A valine in one strand of the target, a universal stress protein from a Planctomycetota bacterium, meets the starting nanobody in two ways: its backbone pairs with CDR3, while side chains from both CDR1 and CDR3 rest against it.

Target: MLEIRKILVAIDFSEWSSRSVNYASLMAQRFGADLDLVHVIMPATLSSPGMPLITPSLLSLDESYEVKGRADLEHQADELRAHGLKVRPLLVVGDPLEEILRAARDGQADLLVMGTHGRTGLTHLLLGSVAENLLRRSPCPVLCVRKP

Starting nanobody: DVQLVESGGGLVQPGGSLRLSCAASGRYVYLLNMGWFRQAPGKAREFVVAISSSGSTKDAVSLEGRFTISRDNAKNTVYLQINSLRPEDTAVYYCASSNTLNFEPFDNPGGLNYWGQGTLVTVSS

Computed backbone of the complex, before any changes:
């Protein structure tokens, strides 16, 4: 018998991730599952392979993303806890694909919930390359939430 | 991709002090939280202290403030200053880190991505 006890939701704080959180929350309530909320900060050195040495400006930018991401995650977690859910916010640095996969494995997720298009710069396919690879490589079933 | 290398272990007298070093290498190690664990012979590995990229620290309650962590971001190196050494501090000391930027992985070390090889500290009895 399949039991869903842990649901991992990937968040980038776009309107897409709000829908993903809503679906994950509904399923967590129905299954009595706990929620892991993961947000991945991609440092400049990973997002721009030609980027030169780390500078004080890049360090400051990465630090500001960490502060904002932590605040947004805790705010989201508190909202979900107000609905009676047990929620673990996870702020992670690295490559989004690899870190979401790691979070799913390490947290023993039974379901991964994610949006198909998350960042404002993605204006083409309904399914981004990260989402496509997560579907192929996820250790558990994936629920993709798309724009209507 | 991230590598951690400890150094500074050795034999010390009770009441002495020792400073351990953990050098980190990798493209974004300046964002990672880093911390220290120790494992005495025949005992479970236990958390000692951790430090965030911004310098915030988390200590194990049982260590009475004798262990101080500091960080040199220019060298990507974290230091563990151990004061008032006691024979029960004899252990292999491990540096550890995680791509997760919360301190929680230090309470549940299965979530720590990166571990050093360890450095032995022996306090003579």
């Amino acid at each position: 018998m399949l039991e869903i006890r842990k649901i991992l939701v990937a968040i980038d704080f776009s309107e897409w991730s709000s829908r993903s959180v809503n679906y994950a929350s509904l399923m967590a309530q129905r299954f009595g599952a706990d929620l892991d909320l993961v947000h991945v900060i991609m440092p400049a050195t990973l997002s721009s392979p030609g980027m030169p040495l780390i500078t004080p400006s890049l360090l400051s930018l990465d630090e500001s993303y960490e502060v904002k991401g932590r605040a947004d995650l805790e705010h989201q977690a508190d909202e979900l806890r107000a609905h009676g859910l047990k929620v673990r916010p996870l702020l992670v640095v690295g490559d989004p694909l690899e870190e979401i996969l790691r979070a799913a494995r390490d947290g023993q997720a039974d379901l991964l919930v994610m949006g198909t298009h998350g960042r404002t710069g993605l204006t083409h396919l309904l399914l981004g390359s990260v989402a496509e690879n997560l579907l192929r490589r996820s250790p558990c079933p994936v629920l993709c939430v798309r724009k209507p | 991709d991230v590598q951690l290398v400890e150094s500074g272990g050795g034999l010390v007298q009770p009441g002495g002090s020792l400073r351990l070093s953990c050098a980190a290498s990798g493209r974004y190690v300046y964002l990672l939280n880093m911390g220290w664990f120790r494992q005495a012979p025949g005992k479970a590995r236990e958390f000692v202290v951790a430090i965030s990229s911004s310098g915030s620290t988390k200590d194990a309650v049982s260590l009475e403030g004798r262990f101080t962590i500091s960080r040199d971001n220019a060298k990507n190196t974290v230091y563990l200053q151990i004061n008032s050494l006691r024979p029960e501090d004899t252990a292999v000391y491990y540096c550890a880190s995680s791509n997760t930027l919360n301190f929680e992985p230090f309470d549940n070390p299965g979530g720590l991505n990166y571990w050093g090889q360890g450095t032995l500290v022996t306090v003579s009895s």

That valine is Val93. Numbering is sequential along each chain rather than by antibody convention. All structures and binding changes here are computed, not measured. Each candidate mutates the parent, the best nanobody so far.

## Candidate 1

L101V, E104K and N113H together score far below the parent. No reliable pose emerges, leaving only the old contacts to interpret. Binder Leu101 lies against target Leu91 and Val93, Glu104 forms a salt bridge with target Arg88, and Asn113 grazes target Arg102. Shortening the leucine or reversing the charge could each be costly.

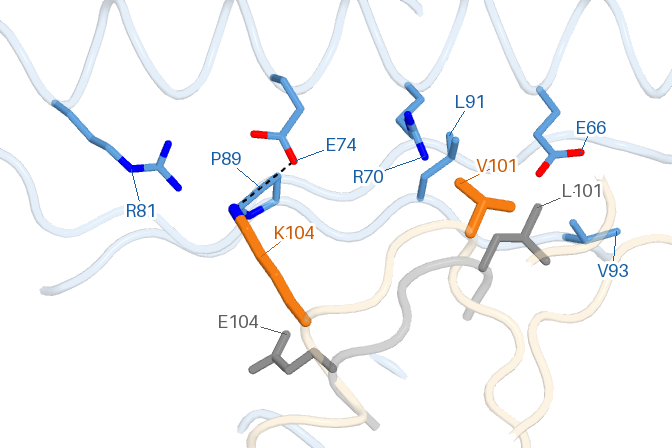
L101V and E104K near target Arg70, Leu91 and Val93, with old side chains gray, new ones orange and target residues blue. Only one of the repeated predictions is pictured each time, with dashes for its possible hydrogen bonds; the discussion ignores those that don't recur across predictions.

## Candidate 2

N102E with E104D is predicted to weaken binding. Binder Asn102 hydrogen-bonds to the backbone of target Pro89 and Leu91. Glutamate loses the Pro89 bond and gains a salt bridge with target Arg70, but sits near the like-charged target Glu74. The shorter binder Asp104 hardly reaches target Arg88.

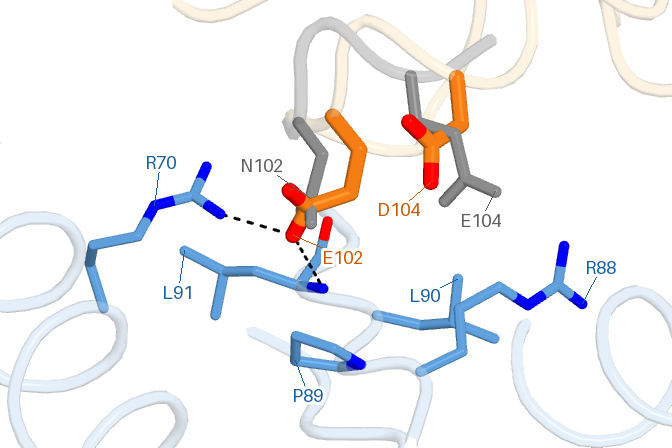
N102E and E104D beside target Arg70, Arg88, Pro89 and Leu91.

## Candidate 3

R27L is computed to be strongly unfavorable. In the parent, CDR1 Arg27 rests on target Thr45, while the leucine variant cannot be placed with confidence. That modest contact does not explain so large a loss.

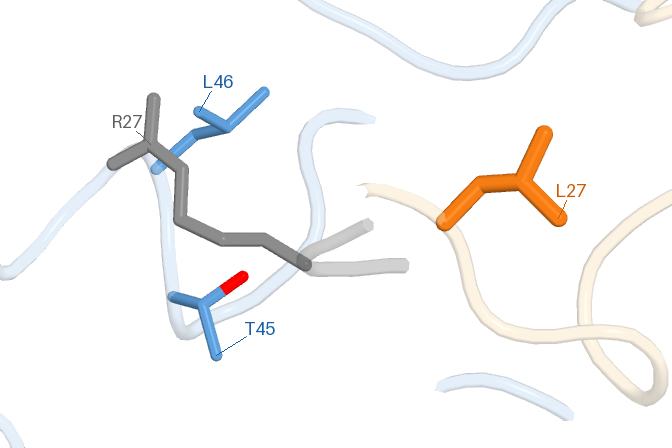
R27L laid onto the parent's pose, near target Thr45 and Leu46.

## Candidate 4

Y30H, N33L and E104D are jointly predicted to strengthen binding, and all carry forward. In CDR1, His30 keeps the tyrosine's hydrogen bond to target Asp62 and its packing against target Leu59, but leans on target Thr45 instead of Ile54. Binder position 33 has no lasting contact before or after, and Asp104 gives up the bridge to target Arg88. Elsewhere, binder Ser53 and Asn99 gain hydrogen bonds to target Glu66 and Glu99, respectively. No mutation can be credited alone.

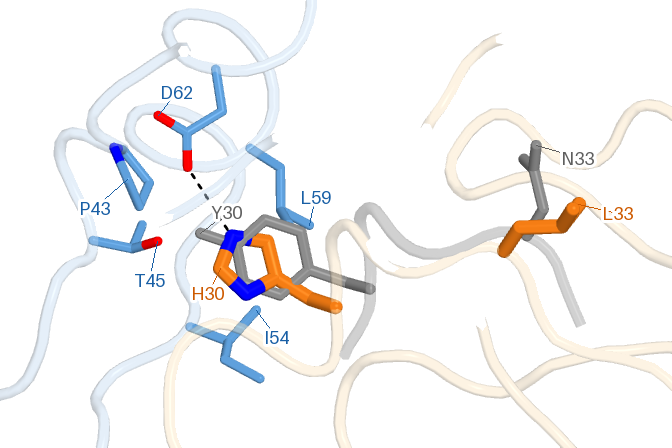
Y30H and N33L, with target Thr45, Ile54, Leu59 and Asp62.

## Candidate 5

N102E, now alone, is predicted to destabilize the complex severely. The variant has no dependable pose. The amide of binder Asn102 can donate hydrogen bonds to the target backbone at Pro89 and Leu91, and a charged carboxylate, lacking a donor, probably suits that strand poorly.

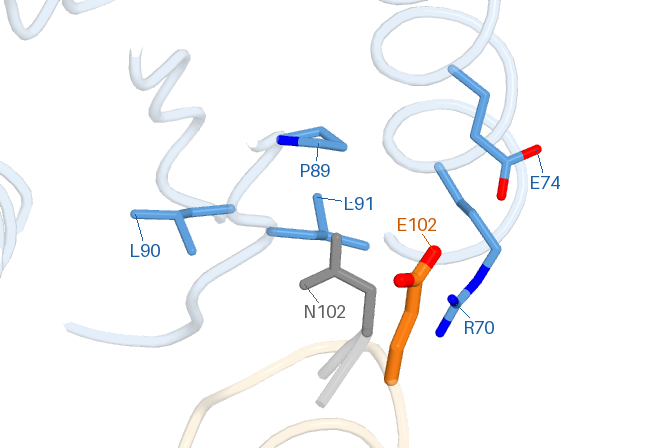
N102E overlaid on the parent's pose, near target Arg70, Glu74, Pro89 and Leu91.

## Candidate 6

The combination of Y28F, S53N and L101Y is predicted to be highly deleterious. It removes the hydroxyl of binder Tyr28, whose side chain lies against target Pro43, replaces the serine bonded to target Glu66, and enlarges the leucine resting on target Leu91 and Val93. Without a trustworthy pose, the cause stays open.

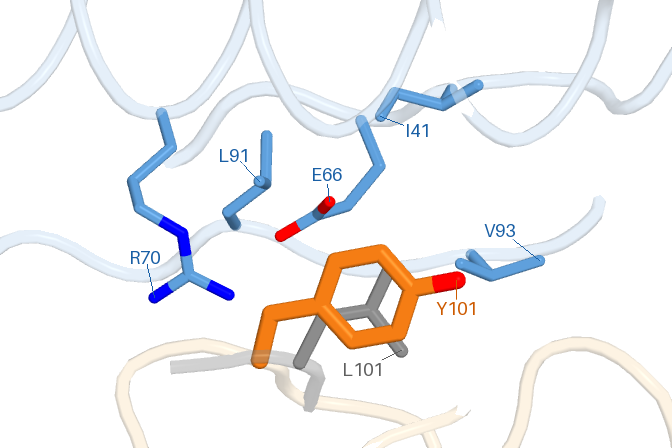
L101Y among target Glu66, Arg70, Leu91 and Val93.

## Candidate 7

With N102Y, the design scores far below the parent. Again no pose is convincing. Binder Asn102 fits closely along target Pro89, Leu90 and Leu91, where a bulky ring probably cannot reproduce the amide's backbone bonds.

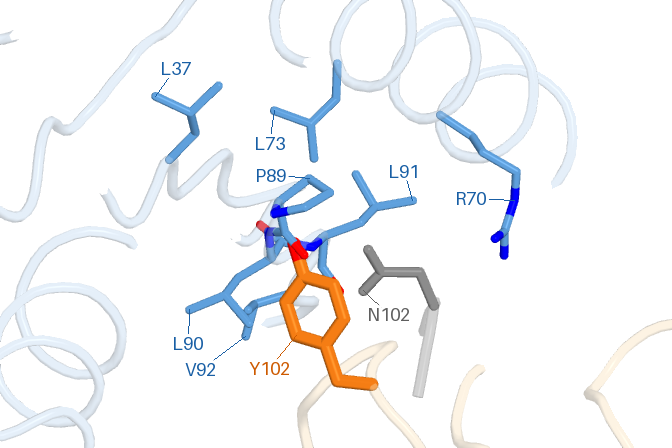
N102Y placed on the parent's pose, beside target Pro89, Leu90 and Leu91.

## Candidate 8

T100I plus P105L is computed to be favorable, giving a new parent. Both mutations sit in CDR3. Ile100, like the threonine, only skims the target, now at Leu91, Val92 and Arg102. Leu105 brushes target Arg88 and Leu90, where proline had no persistent contact. Added nonpolar surface or a changed loop shape may help, but such light contacts do not settle it.

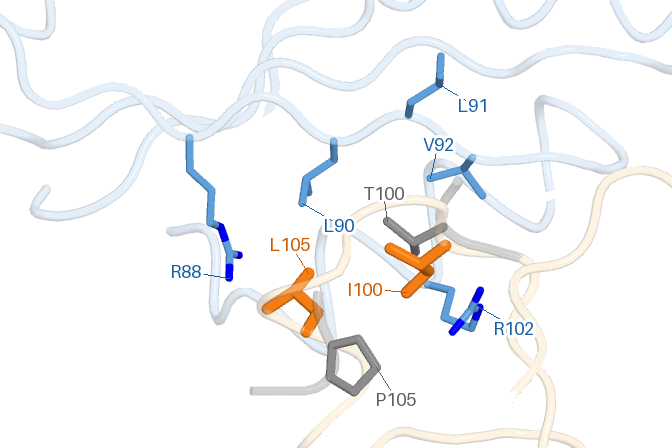
T100I and P105L near target Arg88, Leu90, Val92 and Arg102.

## Candidate 9

On its own, L101Y is predicted to weaken binding greatly. Tyrosine keeps the leucine's packing on target Leu91 and Val93 and its backbone pairing with Leu91, but loses the backbone bond to target Arg70. Neighboring binder Asn102 also loses its bonds to the target strand, suggesting that the larger ring displaces the loop.

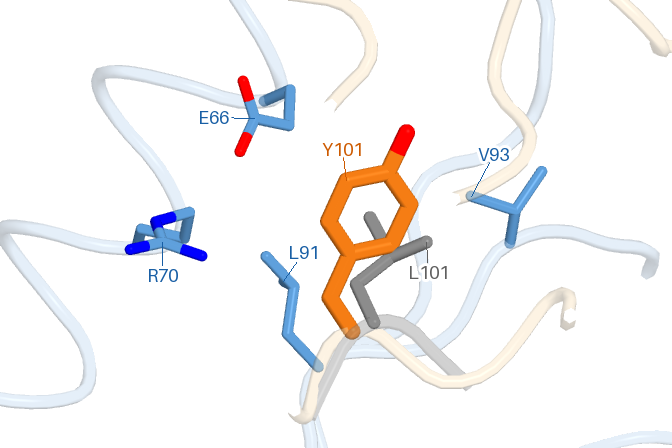
L101Y against target Glu66, Arg70, Leu91 and Val93.

## Candidate 10

L31V scores below the parent. CDR1 Leu31 spans target Pro43, Asp62 and Val93, whereas valine touches only the latter two. The shorter side chain seems to leave this patch underfilled.

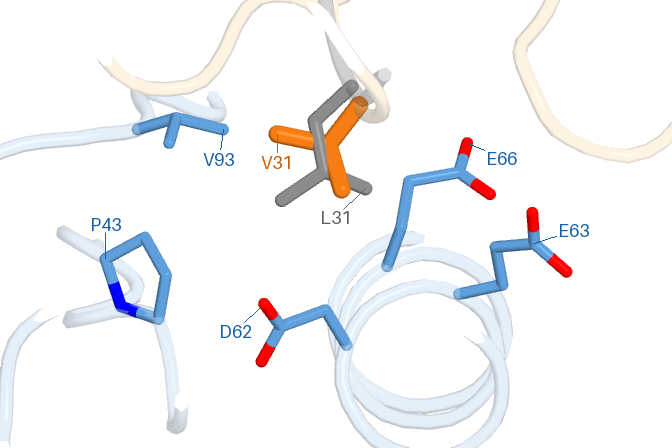
L31V beside target Pro43, Asp62 and Val93.

## Candidate 11

Y28R is predicted to be strongly deleterious. Binder Tyr28 covers target Pro43, Val93 and Gly94. Arginine keeps Pro43 and reaches target Leu46 but leaves Val93 and Gly94. A broad ring probably suits this largely nonpolar surface better than a flexible, charged chain.

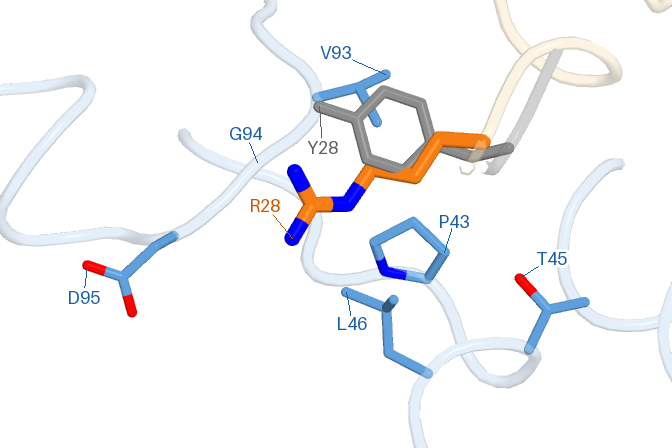
Y28R with target Pro43, Leu46, Val93 and Gly94.

## Candidate 12

S53G is predicted to stabilize the complex and is kept. In the parent, CDR2 Ser53 only grazes target Glu66. Gly53 bonds to that glutamate through its backbone, and binder Ser52 and the Ser54 backbone join in. Glycine's flexibility plausibly lets the loop turn its hydrogen-bond donors toward the carboxylate.

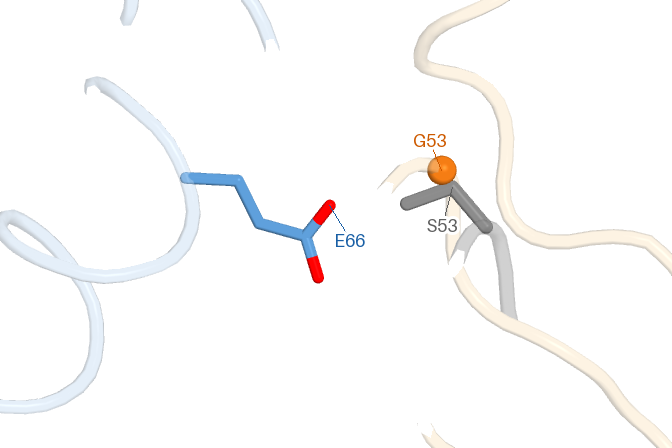
S53G next to target Glu66.

## Candidate 13

Together, Y28H, S54G and N113H are computed to be very unfavorable. Binder His28 trades target Gly94 for Leu46. Gly54 loses the serine's hydrogen bonds to target Glu66, and those from binder Ser52 and Gly53 vanish too. Binder His113 gains contacts with target Arg102 and Asp106, apparently too little to compensate.

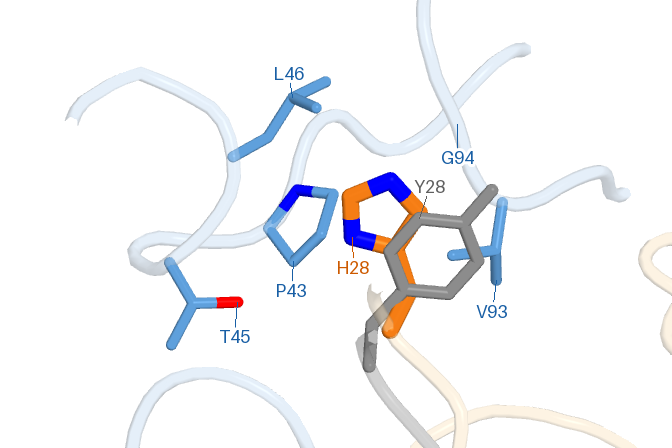
Y28H near target Pro43, Leu46, Val93 and Gly94.

## Candidate 14

N99D is predicted to weaken binding sharply. The side chain of CDR3 Asn99 hydrogen-bonds to target Glu99, Arg102 and the Val93 backbone. Aspartate keeps the main-chain pairing with Val93 and forms a salt bridge with Arg102, but loses the amide's donor role and puts negative charge beside Glu99. Those costs likely outweigh the bridge.

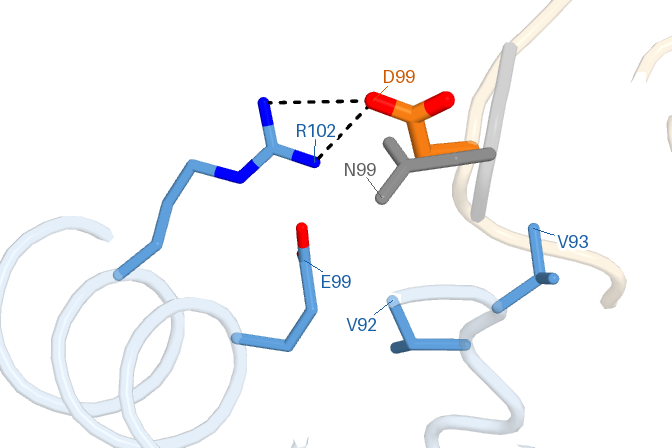
N99D among target Val93, Glu99 and Arg102.

## Candidate 15

Pairing L31Y with N99R scores far below the parent. Binder Tyr31 retains the leucine's contacts and adds a hydrogen bond to target Asp62, though binder His30 stops packing there. Binder Arg99 bridges to target Glu99 but approaches target Arg102 and loses the side-chain bond to the target Val93 backbone. Either charge at this position thus meets a like charge, although Tyr31 may share the blame.

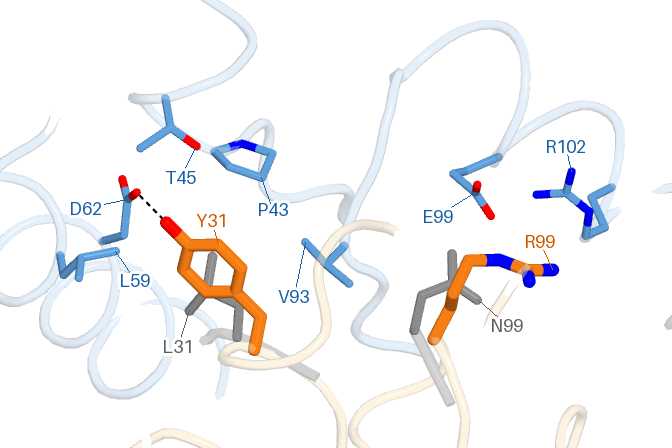
L31Y and N99R with target Asp62, Val93, Glu99 and Arg102.

## Candidate 16

Y28H with L31R is predicted to destabilize the complex greatly. Binder His28 loses target Gly94, while Arg31 exchanges packing on target Pro43 for a salt bridge with target Asp62. Binder Ser52 and Gly53 also release target Glu66. The new charge pair does not appear to repay these losses.

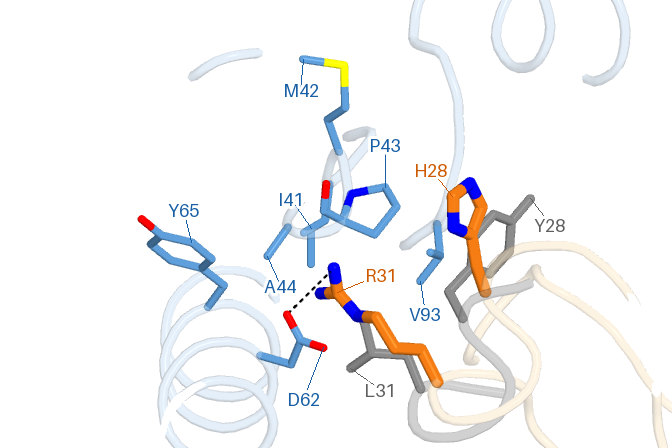
L31R and Y28H near target Pro43, Asp62 and Val93.

## What the predictions favor

Candidate 12 is the best design and scores far above the start. It carries Y30H, N33L, S53G, T100I, E104D and P105L.

Final nanobody: DVQLVESGGGLVQPGGSLRLSCAASGRYVHLLLMGWFRQAPGKAREFVVAISGSGSTKDAVSLEGRFTISRDNAKNTVYLQINSLRPEDTAVYYCASSNILNFDLFDNPGGLNYWGQGTLVTVSS

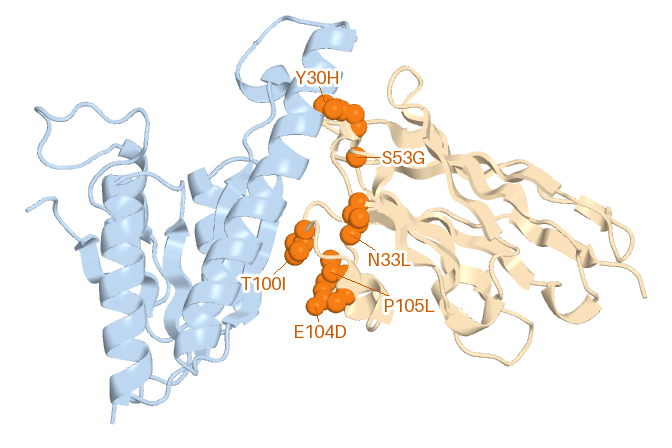
The final complex, with the target pale blue, the binder pale orange and side chains that differ from the start as orange spheres.

The predictions favor a CDR3 that pairs with the target strand from Pro89 to Val93. This calls for neutral amides at binder positions 99 and 102, and a leucine at 101 to cover target Leu91 and Val93. Isoleucine at binder position 100 and leucine at 105 are favored as a pair.

In CDR1, the preferred residues are Tyr28 and Leu31 over target Pro43 and Val93, with His30 bonded to target Asp62 and arginine rather than leucine at 27. In CDR2, glycine between Ser52 and Ser54 lets the loop hydrogen-bond around target Glu66.

On the binder, the predictions argue against charge at 99, glutamate or tyrosine at 102, tyrosine at 101, valine at 31 and replacing Tyr28. Every candidate that gains a salt bridge also gives up packing or hydrogen bonds and scores below its parent, so close fit and backbone bonding appear to matter more here than added charge pairs.